# Side-chain replacements at the interface of an antibody Fv with a HicA family toxin

The starting design was an antibody Fv modelled against a bacterial HicA family toxin from a type II toxin-antitoxin system.

Target sequence: MSKFDKLVKRILDGQSISYKEAETLLKKMGFDLRIRGSHHVFSKPDHERNVSLKIRNQLLSYQIRLLQEVLKDHGY

Starting design: VH: QVQLVQSGAEVKKPGASVKVSCKASGYTFTRHYIHWVRQAPGQGLEWMGWILIYNGKTNYAQKVQGRVTMTADTSTSTAYMDLRSLRSDDTAVYYCARKLPNSGMDVWGQGTTVTVSS VL: DIVMTQTPLSLSVTPGQPASISCKSSQSLVRGTGNTYLYWYLQKPGQPPQLLIYEVSNRASGVPDRFSGSGSGTDFTLKISRVEAEDVGIYYCMQTVGYPRTFGQGTKVEIK

Predicted complex (target, then binder):
Amino acid sequence: MSKFDKLVKRILDGQSISYKEAETLLKKMGFDLRIRGSHHVFSKPDHERNVSLKIRNQLLSYQIRLLQEVLKDHGY
Amino acid sequence: QVQLVQSGAEVKKPGASVKVSCKASGYTFTRHYIHWVRQAPGQGLEWMGWILIYNGKTNYAQKVQGRVTMTADTSTSTAYMDLRSLRSDDTAVYYCARKLPNSGMDVWGQGTTVTVSS
Amino acid sequence: DIVMTQTPLSLSVTPGQPASISCKSSQSLVRGTGNTYLYWYLQKPGQPPQLLIYEVSNRASGVPDRFSGSGSGTDFTLKISRVEAEDVGIYYCMQTVGYPRTFGQGTKVEIK
């Protein structure tokens, strides 16, 4: 299992991940990062569900649910 | 299997409107974009726009802006493209296609021939 | 508009021989993450287009490995290592970096 696949499984299982892990996952999925104050906003072509995160050691549960929706949008 | 099935051929006069349907099956219709692409006889492919079914957001090519409306009915899993004020140069085969964020337009409808003649 | 220019516009190939199609964009197709949004489609006679290659070099499901894509920035190539009769049709490159989304003018591939 790749590092990417392990992160995907953790997110889909509802486990928390760090901001750095989320950034790595999203960049690998083709998201571009734009920083707006304390918010790191990720977007990509042909995907309107943007992801806005703050730097944290553990993302909040609503942020994990957002990542789950992003993964589902990509066929996970 | 994932499938897009379009409505039948149309013959129209200049100034009329046409509404082409695109019925989806075999996937979660609401998660993905439907793109509309047309092809005039003997010509290449021309992108017309997309609709994101999830929220109804659209993006239209400037060339057809103001004359086109793309909509969807989630209860019937059907996307629609309405083109108004038809001109002879709107004569084309009109395709719908599904696009995934991690791939291209991987599923296409069979095409709908629209003929505009006086 | 991002202009997509294909060469050649027509290609006549002896069965079993390689074929190569160039696509050049008027602007870079690379986004900030390094991802490149260049696609190849094949339209066989009487059929809708079908996806061959997405994001430069990834083969779509069911596409034979004799098809390969390469390139970077503004300069891209589709190669068919051994052309077969079923490969006849018009090949289009496409970009999804800018609006409107644009296709190349097409390359017709025929069997000699």
């Amino acid at each position: 299992m790749s590092k990417f696949d392990k992160l995907v499984k953790r997110i889909l299982d509802g486990q928390s991940i760090s901001y750095k892990e989320a950034e790595t996952l999203l960049k690998k999925m083709g998201f571009d990062l734009r920083i707006r104050g304390s918010h790191h906003v990720f977007s990509k072509p042909d995907h309107e569900r943007n992801v806005s995160l703050k730097i944290r050691n553990q993302l909040l549960s609503y942020q994990i649910r957002l990542l789950q929706e992003v993964l589902k949008d990509h066929g996970y | 299997q994932v499938q897009l099935v379009q409505s039948g051929a149309e013959v129209k006069k200049p100034g009329a409107s046409v509404k082409v349907s695109c019925k989806a099956s075999g996937y979660t219709f609401t998660r993905h974009y439907i793109h509309w692409v047309r092809q005039a006889p003997g010509q290449g492919l021309e992108w017309m726009g997309w609709i994101l079914i999830y929220n109804g957001k659209t993006n239209y090519a400037q060339k057809v802006q103001g004359r086109v409306t793309m909509t969807a009915d989630t209860s019937t899993s059907t996307a629609y493209m309405d083109l108004r004020s038809l001109r002879s140069d709107d004569t084309a085969v009109y395709y719908c296609a599904r696009k995934l964020p991690n791939s291209g337009m991987d599923v296409w409808g069979q095409g709908t021939t629209v003929t505009v003649s006086s | 508009d991002i202009v997509m220019t294909q060469t050649p516009l027509s290609l006549s190939v002896t069965p079993g021989q390689p074929a190569s199609i160039s696509c050049k964009s008027s602007q870079s197709l690379v986004r900030g993450t390094g991802n490149t949004y260049l696609y190849w489609y094949l339209q066989k006679p009487g059929q809708p287009p079908q996806l061959l290659i997405y994001e430069v070099s990834n083969r779509a499901s069911g596409v034979p490995d004799r098809f390969s894509g390469s390139g970077s920035g503004t300069d891209f190539t589709l190669k068919i290592s051994r052309v077969e009769a079923e490969d006849v049709g018009i090949y289009y490159c496409m970009q999804t970096v800018g609006y409107p989304r644009t296709f190349g003018q097409g390359t017709k591939v025929e069997i000699k």

All structures and effects described here came from computation, not from experiment. Residues are numbered sequentially along each chain rather than by an antibody convention.

The Fv sat across three acidic patches. At the centre, the target loop bearing Asp46, His47 and Glu48 lay against heavy-chain Tyr33. Target Asp46 formed salt bridges with heavy-chain Lys99 and light-chain Arg101, while target Glu48 met heavy-chain Trp50, Leu52 and Lys57. On one side, heavy-chain CDR-H1 and CDR-H3 reached the target's helical residues Glu69, Lys72, Asp73 and His74. On the other, light-chain CDR-L1 covered the target's strand residue Asp32 and nearby Pro45. Each mutant was made from, and compared with, the best design so far, termed the incumbent.

## 1. Heavy-chain R31H/L52R

Heavy-chain R31H/L52R was predicted to destabilize the complex. In CDR-H1, Arg31 had formed salt bridges with target Glu69 and Asp73, although it lay near the like charges of target Arg49 and Lys72. In CDR-H2, Leu52 had rested against target Glu48. The mutant could not be placed reliably on the toxin, so its contacts offered no explanation, and the starting design remained the incumbent.

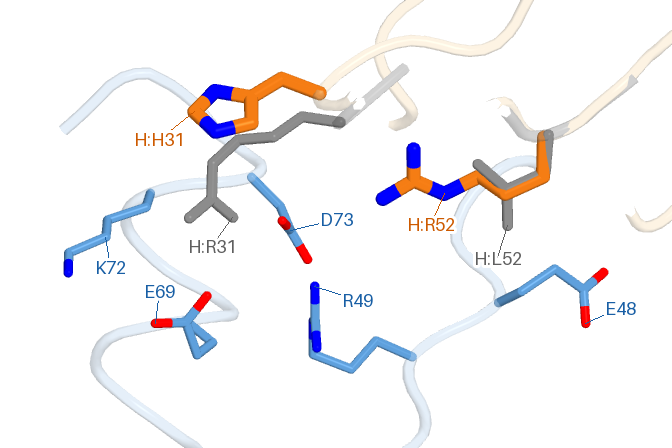
Heavy-chain R31H/L52R laid onto the incumbent's pose near target Glu48, Arg49, Glu69, Lys72 and Asp73, with old side chains gray, new ones orange and target residues blue. Dashes in these pictures mark polar contacts in a single prediction; the text goes by what most predictions agree on, which may be fewer bonds.

## 2. Heavy-chain Y33D/P101W

The heavy-chain pair Y33D/P101W was expected to hurt binding and was discarded. Tyr33 had lain along the target's central loop, hydrogen bonding to the backbone of His47 and Glu48, while Pro101 in CDR-H3 had fitted against target His47 and His74. No dependable pose emerged. Aspartate may have been repelled by the acidic loop, or tryptophan may have been too bulky for the proline's site.

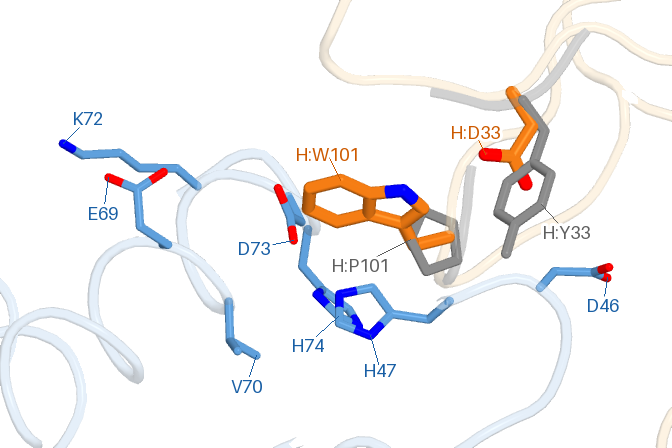
Heavy-chain Y33D/P101W superimposed on the incumbent's pose, with target residues including Asp46, His47, Asp73 and His74.

## 3. Heavy-chain Y33F/P101N

Heavy-chain Y33F/P101N was predicted to be deleterious and was not kept. Phenylalanine preserved the ring that had covered the central loop, but lacked the hydroxyl for hydrogen bonding. Asparagine removed the constraint of a proline whose backbone had bonded to target Lys44. A loosened CDR-H3 was one plausible cause, although the pose was uncertain and the replacements were not separated.

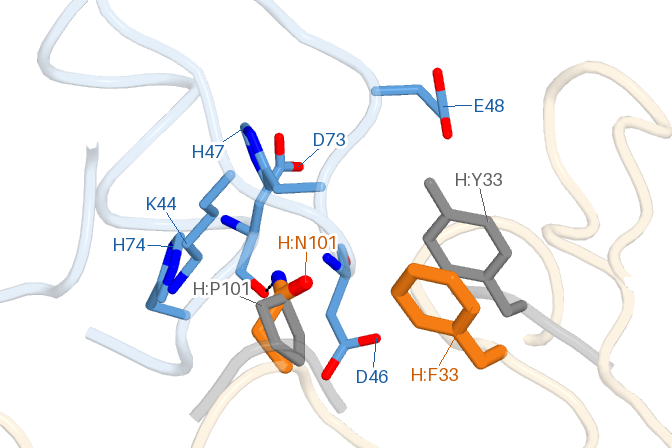
Heavy-chain Y33F/P101N with target Lys44, Asp46, His47, Glu48, Asp73 and His74.

## 4. Heavy-chain N102S with light-chain T96N

Combining heavy-chain N102S with light-chain T96N gave what was expected to be a weaker binder, so the incumbent stood. Asn102 had leaned on target His74 and hydrogen bonded to its backbone, whereas Thr96 in CDR-L3 had only grazed target Pro45 and Asp46. Serine may have been too short to do the asparagine's work, but there was no trustworthy model in which to check this.

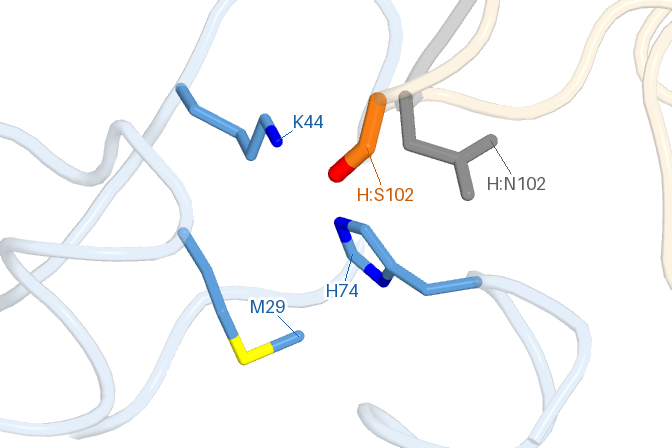
Heavy-chain N102S beside target Met29, Lys44 and His74.

## 5. Heavy-chain R31Q/N102H

Heavy-chain R31Q/N102H was predicted to be damaging and was set aside. Glutamine removed the charge that had paired with target Glu69 and Asp73, and histidine put a ring in place of the amide beside target His74. Both replacements thus altered the surface facing the helix, but with the mutant's placement unresolved, neither could be singled out.

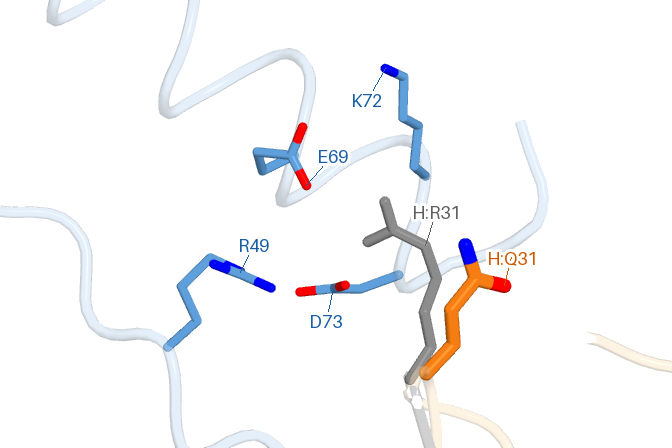
Heavy-chain R31Q laid onto the incumbent's pose among target Arg49, Glu69, Lys72 and Asp73.

## 6. Heavy-chain P101E with light-chain R31E

A less stable complex was predicted for heavy-chain P101E with light-chain R31E, and neither was retained. Light-chain Arg31 had formed a salt bridge with target Asp32 and touched target Pro45, while heavy-chain Pro101 had met target His47 and His74. The new contacts could not be assigned, but adding carboxylates opposite an already acidic surface plausibly introduced repulsion.

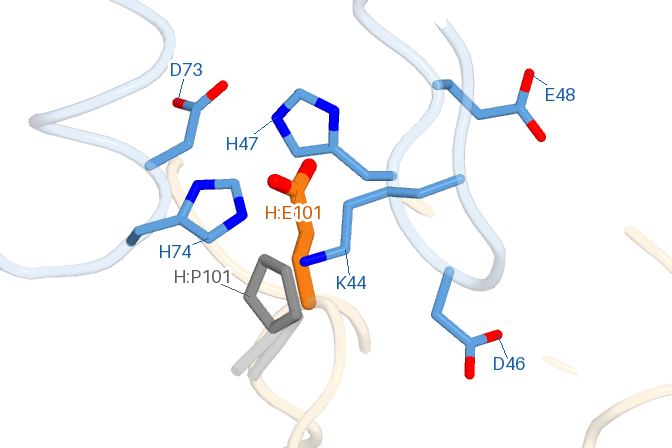
Heavy-chain P101E superimposed on the incumbent's pose near target Lys44, Asp46, His47, Glu48, Asp73 and His74.

## 7. Heavy-chain K57Y with light-chain R31L

Heavy-chain K57Y with light-chain R31L was expected to hurt, leaving the incumbent unchanged. The replacements removed the positive partners of target Glu48 and Asp32, respectively. Losing an exposed salt bridge need not be costly if new packing compensates, but the mutant's pose was too uncertain to show what tyrosine or leucine offered in return.

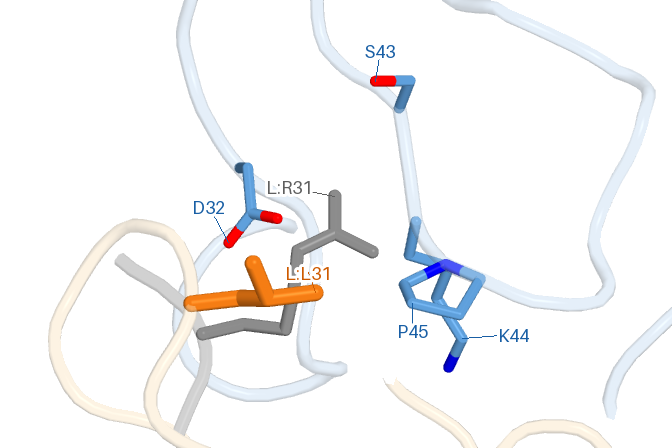
Light-chain R31L with target Asp32, Ser43, Lys44 and Pro45.

## 8. Light-chain R31L/T33L

The light-chain mutant R31L/T33L was expected to be a weaker binder and was dropped. Both original residues had engaged target Asp32, Arg31 through its charge and Thr33 through packing and a backbone hydrogen bond. Branched aliphatic side chains may have fitted poorly around this carboxylate, though no reliable structure supported that inference.

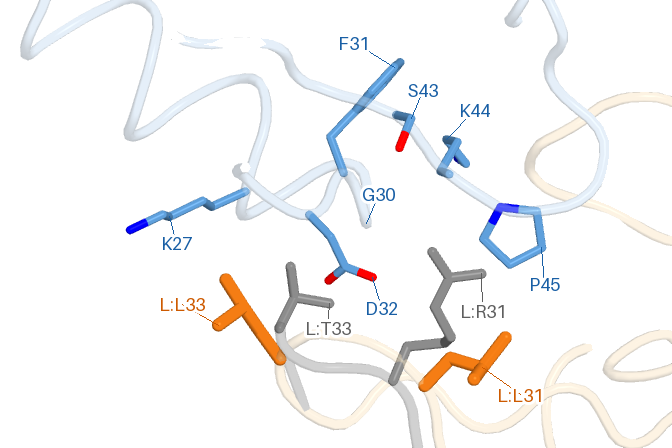
Light-chain R31L/T33L with target residues including Gly30, Asp32, Ser43, Lys44 and Pro45.

## 9. Heavy-chain R31H with light-chain R31F

Heavy-chain R31H with light-chain R31F was predicted to be strongly advantageous, and this mutant became the incumbent. Heavy-chain His31 replaced the salt bridges to target Glu69 and Asp73 with hydrogen bonds and still touched target Lys72, presumably with less repulsion. Light-chain Phe31 gave up the salt bridge to target Asp32 and lay against target Asp32, Lys44 and Pro45, a surface that appeared to suit a flat ring.

Nearby, heavy-chain His32 gained a hydrogen bond to the backbone of target Asp73, while light-chain Gly32 lost its bond to target Asp32. Because His31 had also appeared in the unfavorable first mutant, the phenylalanine was a tempting explanation, but neither replacement was tested alone.

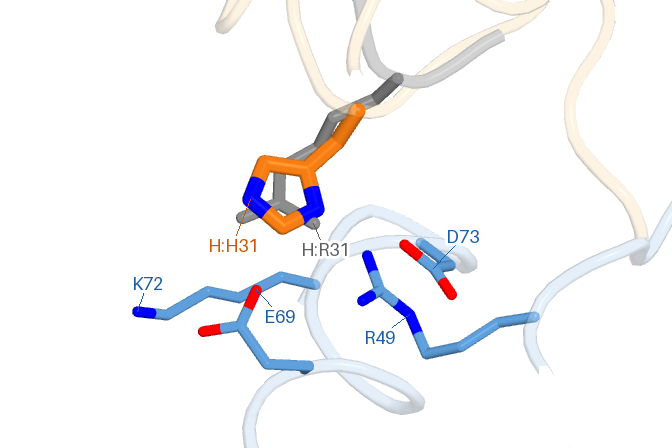
Heavy-chain R31H among target Arg49, Glu69, Lys72 and Asp73.

## 10. Heavy-chain K99H/N102G

Relative to the new incumbent, heavy-chain K99H/N102G was predicted to be deleterious and was not adopted. His99 made a hydrogen bond to target Asp46 where lysine had made a salt bridge. Gly102 lost the asparagine's hold on target His74 and bonded through its backbone to Asp46 instead. New light-chain hydrogen bonds to target Glu48 and Pro45 apparently failed to offset these changes and further heavy-chain losses at target His47, Glu48 and Glu69.

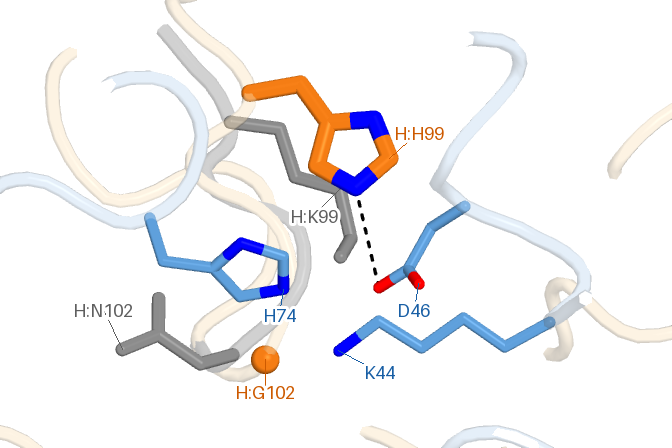
Heavy-chain K99H/N102G with target Lys44, Asp46 and His74.

## 11. Heavy-chain K57G with light-chain R101K

Heavy-chain K57G with light-chain R101K was predicted to be roughly neutral, so the incumbent was kept. Lys101 in CDR-L3 preserved the salt bridge to target Asp46, suggesting that either cation could serve there. Gly57 surrendered the salt bridge to target Glu48, which gained a hydrogen bond from light-chain Tyr99. Heavy-chain Lys57 therefore seemed dispensable in this setting.

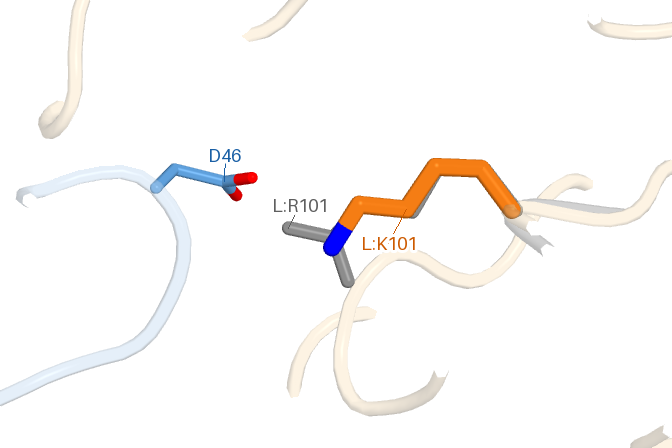
Light-chain R101K beside target Asp46.

## 12. Heavy-chain Y33F with light-chain T33S

The pairing of heavy-chain Y33F and light-chain T33S was predicted to be tolerated, without displacing the incumbent. Phe33 still covered target Asp46, His47 and Glu48 but lost the hydrogen bonds to the loop's backbone, while Ser33 maintained hydrogen bonding to target Asp32. The tyrosine's ring thus seemed to matter more than its hydroxyl, which cast suspicion on heavy-chain P101N in the third mutant, although the backgrounds differed.

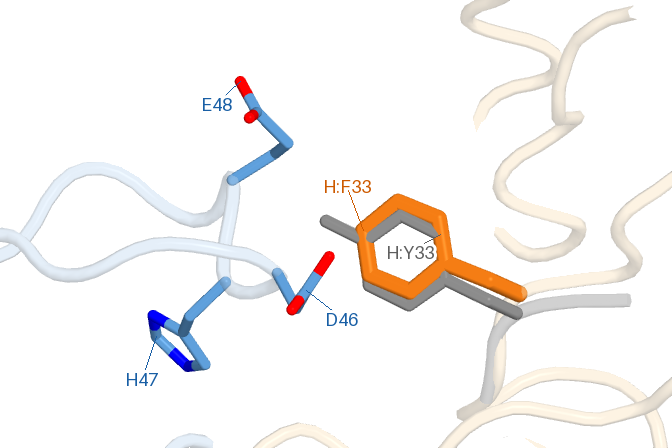
Heavy-chain Y33F with target Asp46, His47 and Glu48.

## 13. Heavy-chain L52R/L100R

Heavy-chain L52R/L100R was predicted to stabilize the complex greatly, and both replacements were carried forward. Where Leu52 had touched only target Glu48, Arg52 formed salt bridges with target Glu48, Glu69 and Asp73, spanning loop and helix. Leu100 had scarcely reached the toxin, but Arg100 lay against target Asp73, His74 and Gly75 and hydrogen bonded to the Asp73 backbone. Heavy-chain Tyr54 and Asn55 also joined the interface, although heavy-chain His31 and His32 lost hydrogen bonds to the helix.

Long cationic side chains plausibly suited this cluster of carboxylates. Yet heavy-chain His31 and Arg52 together had been unfavorable in the first mutant, implying that their value depended on light-chain Phe31, heavy-chain Arg100 or both.

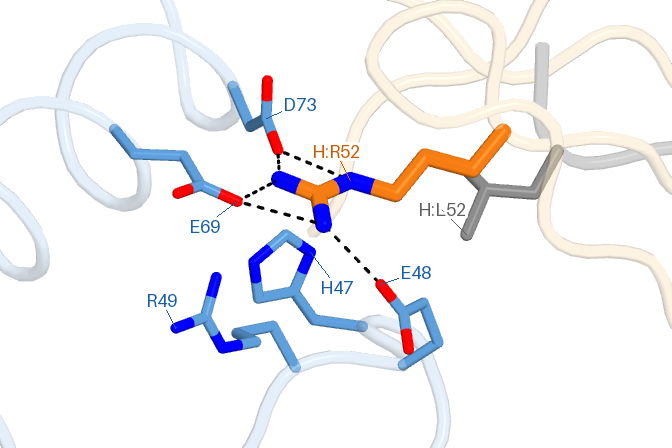
Heavy-chain L52R among target His47, Glu48, Arg49, Glu69 and Asp73.

## 14. Heavy-chain P101Q with light-chain T33Y

Heavy-chain P101Q with light-chain T33Y was predicted to be severely damaging and was rejected. In the incumbent, Pro101 nestled among target Asp46, His47, Asp73 and His74, and the backbone of Thr33 bonded to target Asp32. The mutant had no well-defined pose. Loss of the compact, rigid proline was consistent with earlier results, although crowding by tyrosine could also have contributed.

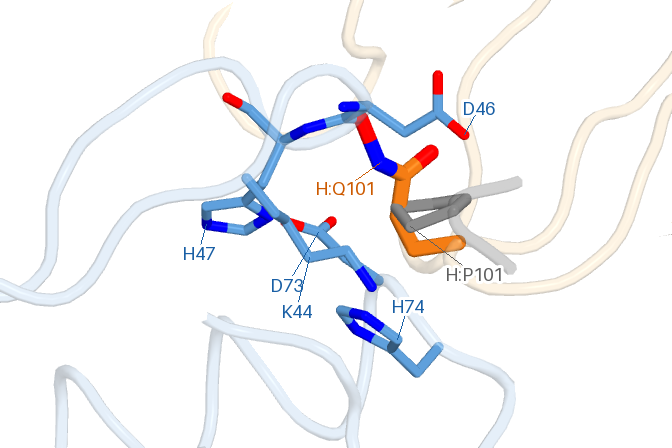
Heavy-chain P101Q with target Lys44, Asp46, His47, Asp73 and His74.

## 15. Heavy-chain R52S with light-chain F31Y

A much weaker binder was expected from heavy-chain R52S with light-chain F31Y, and the incumbent stayed. Ser52 merely brushed target Glu48, losing all the arginine's salt bridges, and neighbouring Tyr54 and Asn55 released target Glu69 and Glu48. Tyr31 kept most of the phenylalanine's packing and hydrogen bonded to target Ser43. The serine was therefore the likelier cause, though it was not isolated.

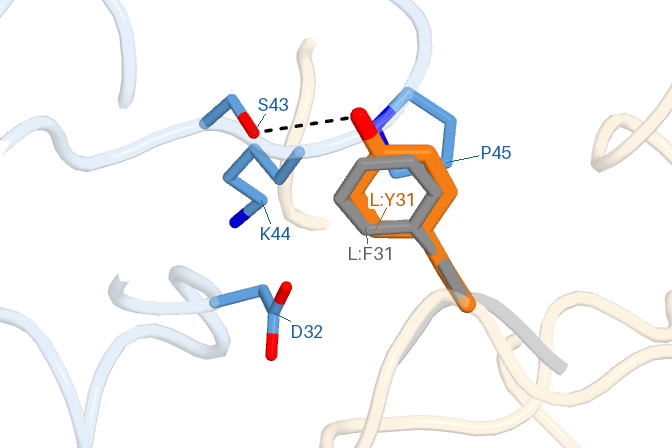
Light-chain F31Y with target Asp32, Ser43, Lys44 and Pro45.

## The resulting design and the target's preferences

The best design overall was mutant 13, which carried heavy-chain R31H/L52R/L100R and light-chain R31F. Its interface was modelled with confidence, and it was expected to be a far stronger binder than the starting Fv.

Final design: VH: QVQLVQSGAEVKKPGASVKVSCKASGYTFTHHYIHWVRQAPGQGLEWMGWIRIYNGKTNYAQKVQGRVTMTADTSTSTAYMDLRSLRSDDTAVYYCARKRPNSGMDVWGQGTTVTVSS VL: DIVMTQTPLSLSVTPGQPASISCKSSQSLVFGTGNTYLYWYLQKPGQPPQLLIYEVSNRASGVPDRFSGSGSGTDFTLKISRVEAEDVGIYYCMQTVGYPRTFGQGTKVEIK

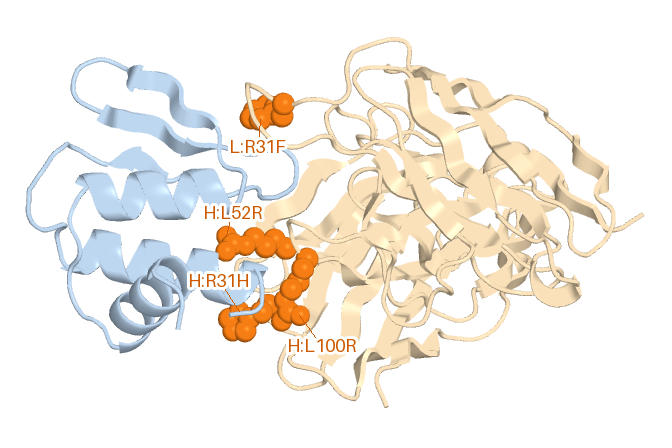
The whole final complex, with the target pale blue, the binder pale orange and side chains that differ from the start as orange spheres.

The predictions favored long, positive side chains facing the toxin's acidic centre: arginine at heavy-chain position 52 among target Glu48, Glu69 and Asp73, arginine at heavy-chain 100 against target Asp73 to Gly75, and lysine at heavy-chain 99 beside target Asp46. Positive charge was not preferred everywhere. The best combination had histidine at heavy-chain 31, next to target Lys72, and phenylalanine at light-chain 31, over target Asp32 and Ser43 to Pro45. An aromatic ring at heavy-chain 33 suited the central loop, and a small polar residue at light-chain 33 suited target Asp32.

The predictions disfavored every mutant that introduced an acidic residue, enlarged light-chain Thr33, shortened heavy-chain Arg52, or replaced heavy-chain Pro101 or Asn102. Since all replacements were made in pairs, these preferences applied most securely in combination: cations reaching the clustered carboxylates, rings covering the adjoining loop, and a proline and asparagine in CDR-H3 held against target His74.